A binder at this site had to find a grip on a surface with few large hydrophobic side chains. The target, a TonB C-terminal domain-containing protein from Sphingomonas, offered strands in which alanine, valine and serine lay among polar and charged residues, with loops alongside. The chemical problem was to cover the small nonpolar groups without stranding their polar neighbors away from water. Every structure and binding effect described here was predicted by computation, and none was measured.

Target sequence: MIALLLAPLAAAGMTAPAPPSTSVGLHQWRQLAGKRLRADKVVEDSRCPMNARCVWAGRTTVKVTLRDGARSRTANVTLGEAIPFAGGRLALVSVSPERMAGAQPRRPAPYRFTFQFRRD

Starting nanobody: EVQLVESGGGLVQAGGFLRLSCELRGSTIIGYAIAWFRQAPGKEREFVAGMNVFPLYAEFVKGRFTISRDNAKSTVYLQMSSLKPEDTAIYFCARSDTNGDSTSPADFDYWGRGTQVTVSS

The two are predicted to dock like this:
């Protein structure tokens, strides 16, 4: 099969590549930049509901299990922040769904967390 | 309602400095990609720099501009240095709800009105 002979895209004059990222649900493992990551639980989700006014944005903190080869550890990562890990920084860059004020659905949508990793 | 308000544009000589600000009103910047785009007369809008947690720069501005943010003020900054006449443009701030890595204007959901930057020889 030779259908994969797409010409390489030259990045000249284009944006530098974004850091590797992945989206993960609760209790799921994902690979990210050769490391493994699992979202273990939501420690806090006090984000301002998108249909409300708040004095500040609130916080979302997720406990994760991180694995780099044989090394394994847990850590808390807060939305909009990064932690040192494996010669770089691991960031939690988005959390879905958004929070909504008012009546809650019987079965809320499952959490999805997007992480990025940038080497030092 | 989410509003993006740019400020800090103006007239500056080549080699000069400017700091642009983008304040988000009615929303947080935490958990969203905020980006600067620019548009010179008769040209398409082009990506300049963006940030969620890590910065991302267009190759033509790398090393001269620095993007940063202040979460408490819901504000993103573009520190511009070593300005050139070809940097003359209207600079727009934008927020994407879904595509934190995108450099395409089509992937941004909210736009400011822009601020003029003029760099003279």
């Amino acid at each position: 099969m030779i259908a994969l002979l797409l010409a390489p895209l030259a990045a000249a004059g284009m944006t530098a590549p974004a850091p590797p990222s992945t989206s993960v649900g609760l209790h799921q493992w994902r690979q990210l930049a050769g490391k493994r990551l699992r979202a273990d639980k939501v420690v806090e989700d006090s984000r301002c509901p998108m249909n409300a006014r708040c004095v500040w944005a609130g916080r979302t903190t997720v406990k994760v299990t991180l694995r780099d080869g044989a090394r394994s550890r847990t850590a808390n990562v807060t939305l909009g922040e990064a932690i040192p890990f494996a010669g770089g920084r691991l960031a939690l860059v988005s959390v879905s769904p958004e929070r909504m004020a008012g009546a809650q659905p019987r079965r809320p949508a499952p959490y999805r967390f997007t992480f990025q990793f940038r080497r030092d | 309602e989410v509003q993006l308000v740019e400020s800090g544009g103006g007239l500056v000589q080549a080699g000069g400095f400017l700091r642009l600000s983008c304040e988000l009103r009615g929303s947080t910047i935490i958990g969203y990609a905020i980006a600067w785009f620019r548009q010179a007369p008769g040209k398409e809008r082009e990506f300049v720099a963006g940030m969620n947690v890590f910065p991302l720069y267009a190759e033509f501005v790398k090393g001269r501009f620095t993007i940063s943010r202040d979460n408490a003020k819901s504000t993103v900054y573009l520190q511009m240095s070593s300005l050139k006449p070809e940097d003359t443009a209207i600079y727009f701030c934008a927020r994407s709800d879904t595509n934190g890595d995108s450099t395409s204007p089509a992937d941004f959901d909210y736009w400011g009105r822009g601020t003029q930057v003029t760099v003279s020889s």

Numbering runs sequentially along each chain, without an antibody numbering scheme. Each variant was built on and compared with the reference, the best design up to that point.

## Variant 1: A58Q

The binder's Ala58, in CDR2, only grazed the target's Thr15. Replacing it with glutamine left the predicted chance of binding about the same, and the starting design remained the reference. Gln58 lay against the target's Gly13 and Thr15, hydrogen bonding to both backbones and to the threonine side chain. Such bonds may merely have replaced ones made with water.

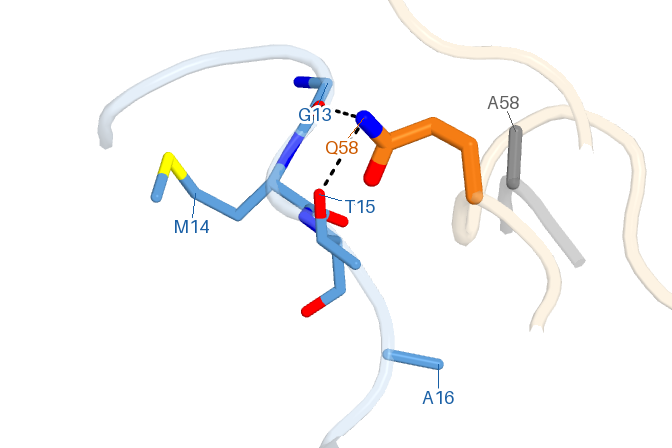
A58Q beside the target's Gly13 to Ala16, with the old side chain gray, the new one orange and target residues blue. Here and below, any dashes link polar atoms that lie close in one sampled model; the text goes by what most predictions agree on, which may be fewer bonds.

## Variant 2: N99P/G100V

Neither Asn99 nor Gly100, in the binder's CDR3, had a steady target contact. With proline and valine there, the design was more likely to bind, by the model, and became the reference. Pro99 rested on the target's Ser94 and Thr114, while Val100 made no lasting contact. The added packing or a stiffer loop could have been responsible, but the two changes were not separated.

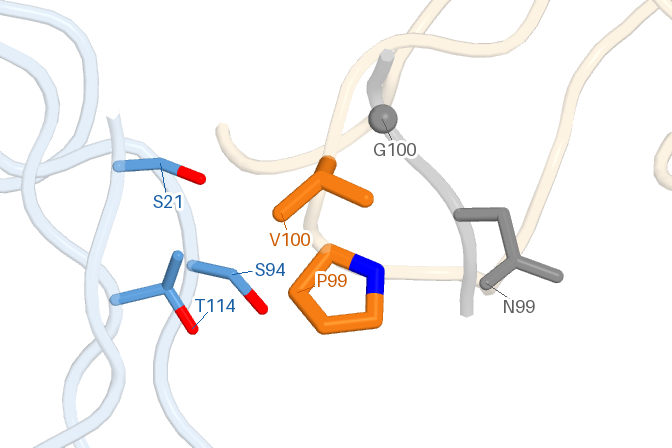
N99P/G100V near the target's Ser21, Ser94 and Thr114, with the old binder laid onto the new pose.

## Variant 3: F54Y/D101E

The binder's Phe54, in CDR2, lay against the target's Pro19, Ala82, Arg89, Ala91, Gln116 and Arg118. Asp101, in CDR3, touched the target's Ala18 and hydrogen bonded to Gln116. Together the changes were expected to hurt badly. The complex could not be modelled with confidence, leaving it unclear whether the extra hydroxyl, the longer acid or both were at fault.

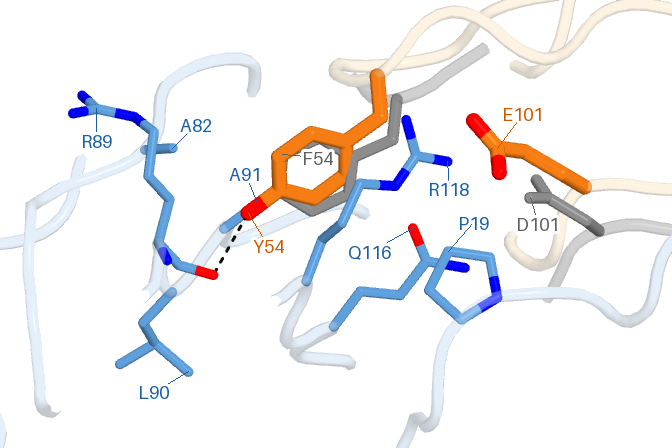
F54Y/D101E with target residues including Pro19, Arg89, Ala91, Gln116 and Arg118.

## Variant 4: I30N

In CDR1, the binder's Ile30 leaned on the target's Leu79. Asparagine made binding far less likely, by the model. Asn30 still reached Leu79, so the cost probably lay in chemistry: an amide against a leucine gives up water without gaining a hydrogen-bond partner.

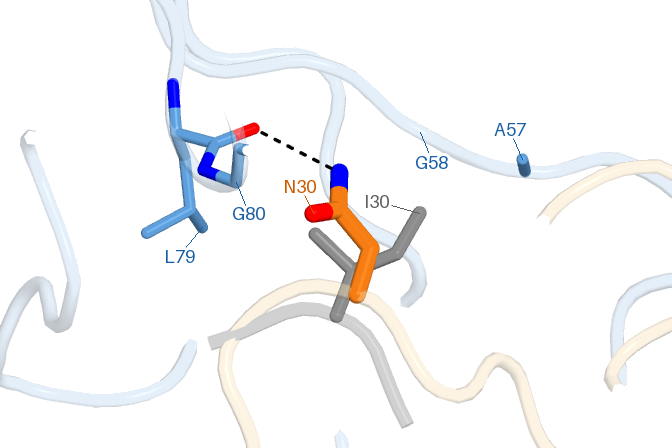
I30N beside the target's Ala57, Gly58, Leu79 and Gly80.

## Variant 5: A33L

Ala33, also in the binder's CDR1, had no regular contact with the target. Leucine was expected to help and was carried forward. It made no steady contact either, so the interface did not explain the gain. Better packing within the nanobody, supporting its loops, was one possibility.

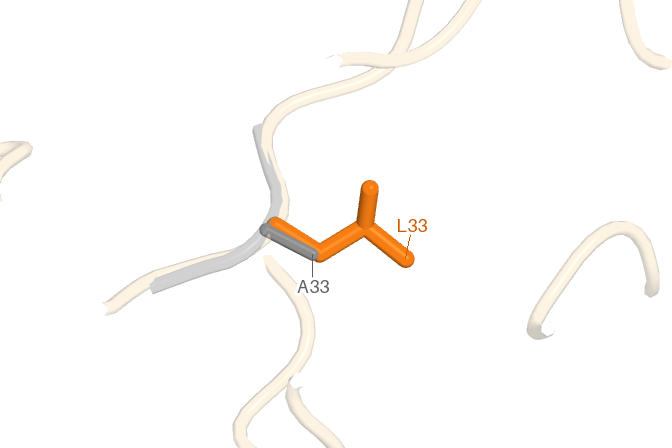
A33L, with no target residue close enough to be drawn.

## Variant 6: Y32R/D97T

The binder's Tyr32, in CDR1, hydrogen bonded to the target's Glu98, while Asp97 in CDR3 had no stable partner on the target. By the model, this variant was more likely to bind, and both changes entered the reference. Arg32 formed a salt bridge with Glu98, and Thr97 stayed out of steady contact. The charge pair was a plausible contributor, though removing Asp97 could equally have altered CDR3 or the local charge.

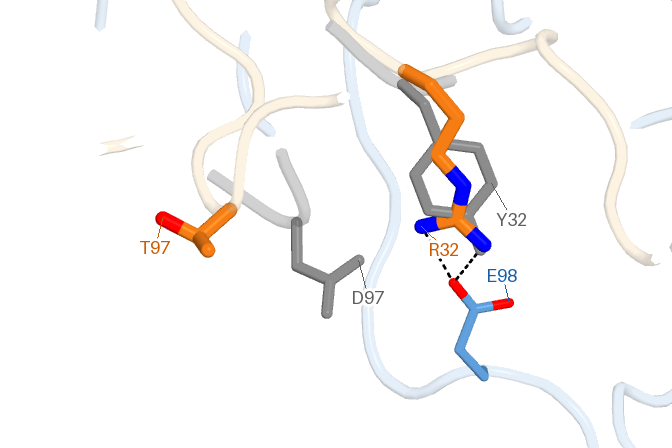
Y32R/D97T with the target's Glu98.

## Variant 7: R32I/N52K

The binder's Arg32 held that salt bridge, and Asn52 in CDR2 lay against the target's Val93, hydrogen bonding to its backbone. The pair of changes was expected to hurt greatly and was dropped. Ile32 lost Glu98, whereas Lys52 kept both interactions with Val93. In CDR3, Pro99 left the target's Ser94, and Asp101 traded Ala18 for a hydrogen bond to Gln116. The lost bridge or a long, charged lysine disturbing CDR3 might have been the cause.

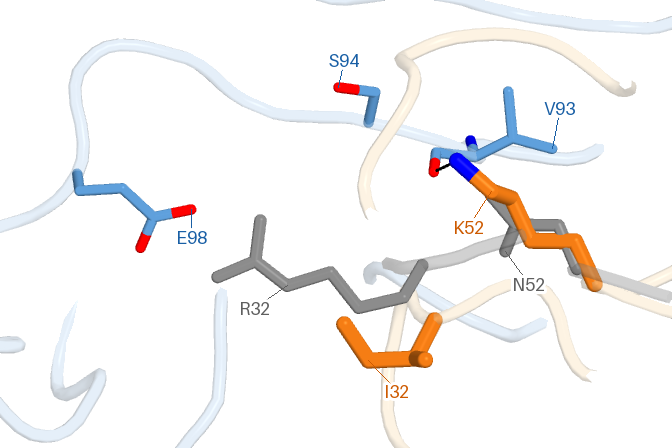
R32I/N52K near the target's Val93, Ser94 and Glu98.

## Variant 8: R32N/A58G

Here the binder's Arg32, paired with the target's Glu98, was changed along with Ala58, at the fringe of the target's Thr15. The model found binding about as likely as before, so the reference stood. Asn32 only brushed the target's Val93, and Gly58 skimmed Met14 and Thr15. Unless the glycine compensated, the salt bridge was dispensable, which made its loss a weaker explanation for variant 7.

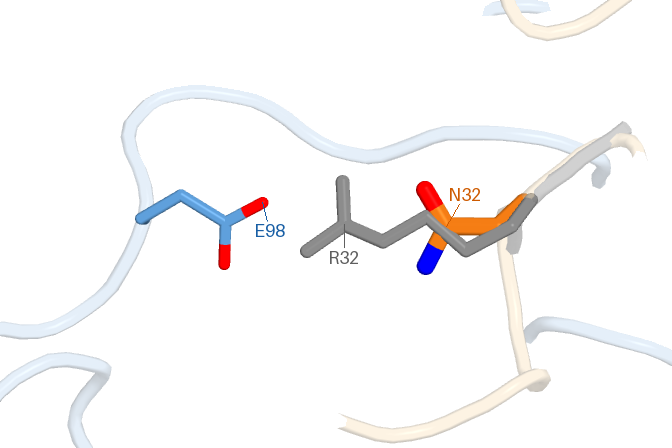
R32N with the target's Glu98.

## Variant 9: F54N

In this reference, the binder's Phe54 sat among the target's Ala82, Arg89, Ala91, Gln116 and Arg118. With asparagine, the design was far less likely to bind, by the model. No reliable pose emerged. A small amide presumably could not replace a ring that covered the alanines and the nonpolar stems of the longer side chains.

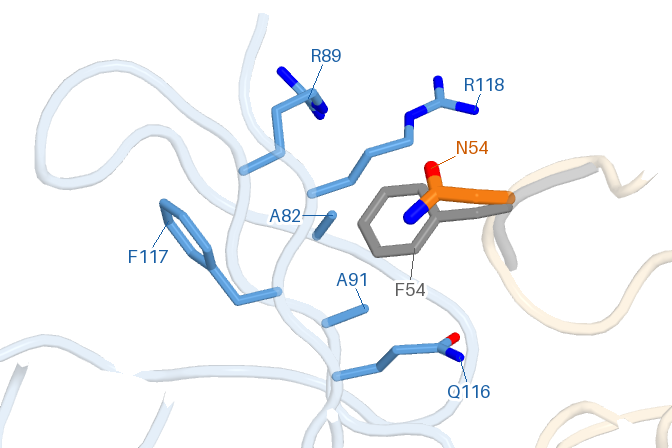
F54N laid onto the earlier design's pose, near the target's Ala82, Arg89, Ala91, Gln116 and Arg118.

## Variant 10: N52L/F54D

These changes replaced both Asn52, the binder's link to the target's Val93 backbone, and the Phe54 ring between the target's arginines. They were expected to hurt severely, and the model could not place the binder with confidence. Leucine has no side-chain hydrogen-bonding group, and aspartate offers little nonpolar surface. Nearby positive charges evidently did not rescue the acid, although neither change was tested alone.

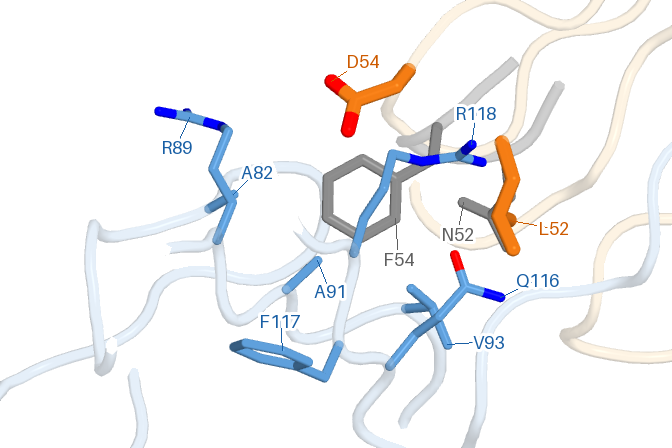
N52L/F54D with target residues including Arg89, Ala91, Val93 and Arg118.

## Variant 11: F54Y

Tyrosine was now tried alone in place of the binder's Phe54, on the patch around the target's Ala91. Binding became less likely, by the model, and phenylalanine stayed. Tyr54 touched the target's Pro19, Ala91, Gln116 and Arg118 and hydrogen bonded to the Arg89 backbone, but no longer packed against Ala82 or Arg89. Accommodating the hydroxyl seemed to cost more than the new bond returned.

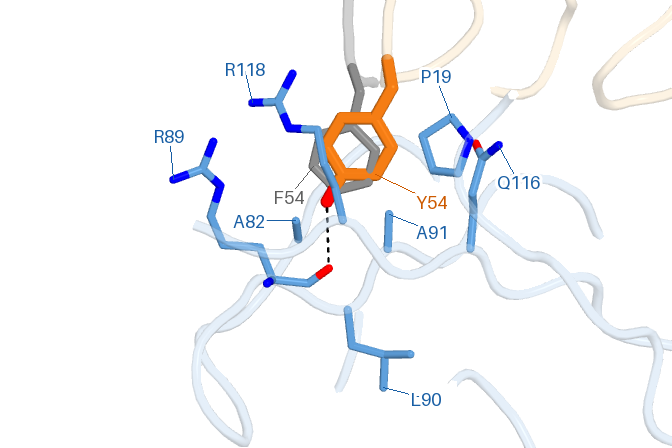
F54Y among target residues including Pro19, Ala82, Arg89, Ala91, Gln116 and Arg118.

## Variant 12: V53T/D101S

The binder's Val53, in CDR2, covered the target's Gly80, Ala91 and Val93, and Asp101 rested on Ala18. This combination was expected to hurt and was set aside. Thr53 kept Ala91 but exchanged Gly80 and Val93 for Glu81, while Ser101 only skirted Ala18, Pro19 and Gln116. The binder's Tyr57 gained a backbone hydrogen bond with the target's Ala16. A hydroxyl on a nonpolar patch was a plausible liability, as was the looser contact at 101.

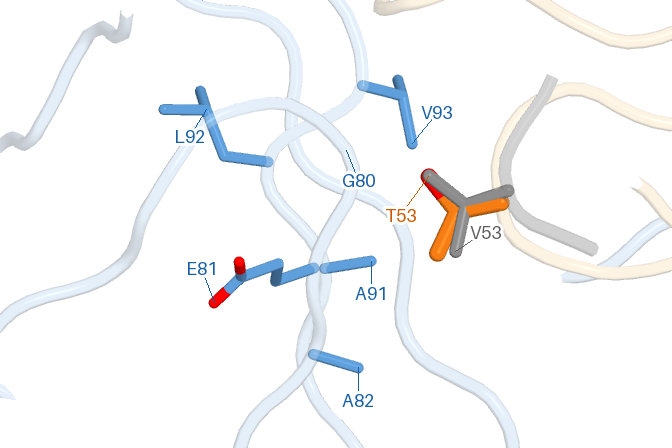
V53T beside target residues including Gly80, Glu81, Ala91 and Val93.

## Variant 13: I30Y/L56F

Aromatic rings replaced the binder's Ile30, on the target's Leu79, and Leu56 in CDR2, on the target's Thr15. The model rated this variant much less likely to bind. Tyr30 lay against the target's Ala57 instead of Leu79, and Phe56 had no consistent contact. Both original contacts were gone, suggesting that the rings fitted poorly, though their shares of the loss were unknown.

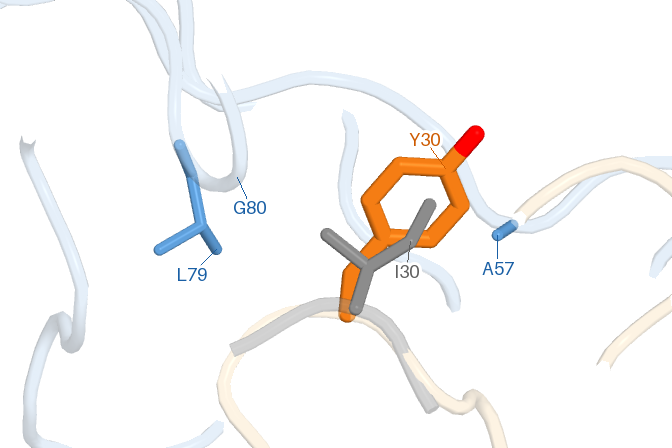
I30Y near the target's Ala57, Leu79 and Gly80.

## Variant 14: E59K/D101W

The binder's Glu59, in CDR2, lightly touched the target's Gly13 and Met14, and Asp101 sat on Ala18. Lysine and tryptophan together were expected to hurt, so neither was kept. Lys59 ran along the target's Gly13 to Thr15, with a backbone-to-backbone bond to Met14, and Trp101 kept Ala18 while hydrogen bonding to Gln116. However, the binder's Asn52 switched its hydrogen bond from the Val93 backbone to Gln116, which may have outweighed the additions.

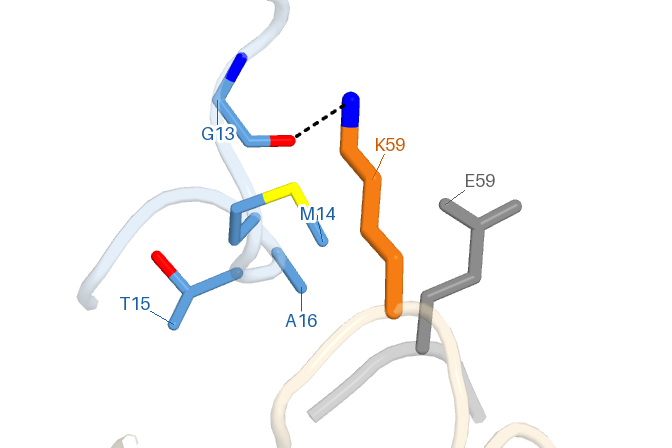
E59K beside the target's Gly13, Met14, Thr15 and Ala16.

## Variant 15: G31T/F54L

Gly31, in the binder's CDR1, barely reached the target's Leu79 and Val93, while Phe54 occupied the patch around Ala91. With both changed, the predicted chance of binding fell sharply. Thr31 remained peripheral, and Leu54 kept the target's Arg89, Ala91 and Arg118 but lost Ala82 and Gln116. Elsewhere, the binder's Arg32 lost its salt bridge, Val53 reached Glu81, and Asp101 gained Pro19 and a salt bridge to Arg118. Leucine may have underfilled the patch, though losing the glycine could also have mattered.

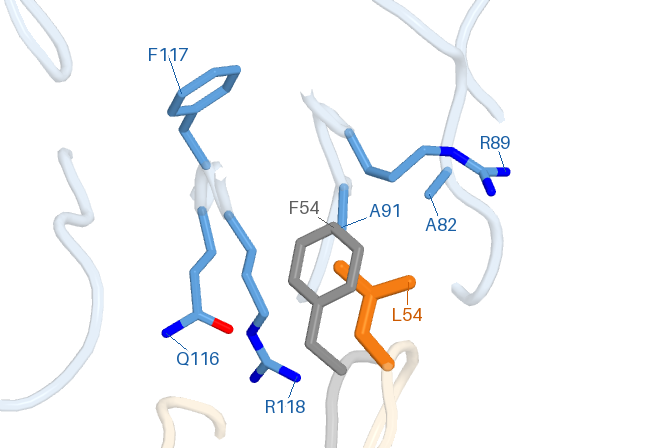
F54L among target residues including Ala82, Arg89, Ala91, Gln116 and Arg118.

## Variant 16: F54L/P99I

The same change to the binder's Phe54 was paired with one at Pro99, which by now lay on the target's Val93, Ser94 and Thr114. This variant was expected to hurt heavily. Leu54 held only the target's Ala91 and Arg118, Ile99 had no steady contact, and the binder's Val53 again reached Glu81. Packing had thinned at both positions. Leucine was never tested alone, but both its variants suggested that hydrophobicity could not substitute for a flat ring.

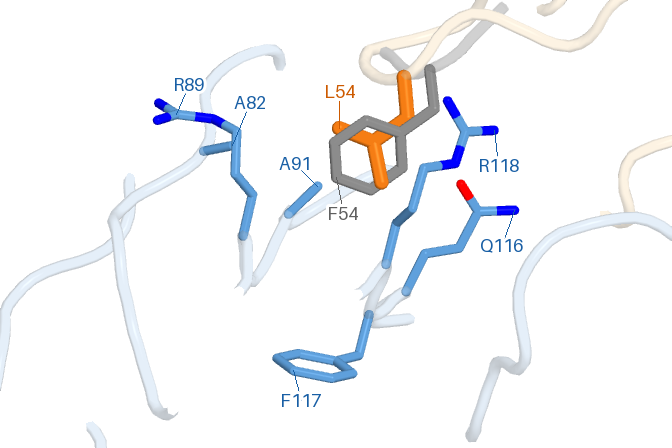
F54L with target residues including Ala82, Arg89, Ala91, Gln116 and Arg118.

## What the target asked of a binder

The best design was variant 6, carrying Y32R/A33L/D97T/N99P/G100V. By the model, it was far more likely to bind than the starting nanobody, and its interface was predicted with confidence.

Final nanobody: EVQLVESGGGLVQAGGFLRLSCELRGSTIIGRLIAWFRQAPGKEREFVAGMNVFPLYAEFVKGRFTISRDNAKSTVYLQMSSLKPEDTAIYFCARSTTPVDSTSPADFDYWGRGTQVTVSS

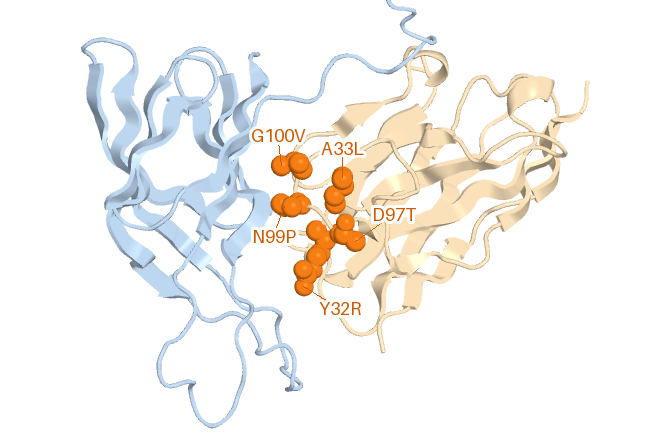
The final complex, with the target pale blue, the binder pale orange and side chains that differ from the start as orange spheres.

The predictions favored a plain aromatic ring at binder position 54, over the target's Ala82 and Ala91 and against Arg89, Gln116 and Arg118. They also favored a branched nonpolar residue at 30, against the target's Leu79, and leucine at 33, despite its lack of steady target contact.

Paired changes gave less certain support for the binder's Asn52 on the Val93 backbone, Val53 on Gly80, Ala91 and Val93, Leu56 on Thr15, Pro99 on Val93, Ser94 and Thr114, and Asp101 on Ala18. The binder's Thr28 and Phe47 touched the target's Ala57 and Thr15 but were never varied. Position 58 appeared tolerant, and Arg32 suited the target's Glu98 without seeming essential.

The changes to avoid, on these predictions, were polar or smaller side chains at 54, an amide at 30, and rings at 30 and 56 together. Extra hydrogen bonds at the edges brought no evident benefit, least of all when the central contacts shifted as well.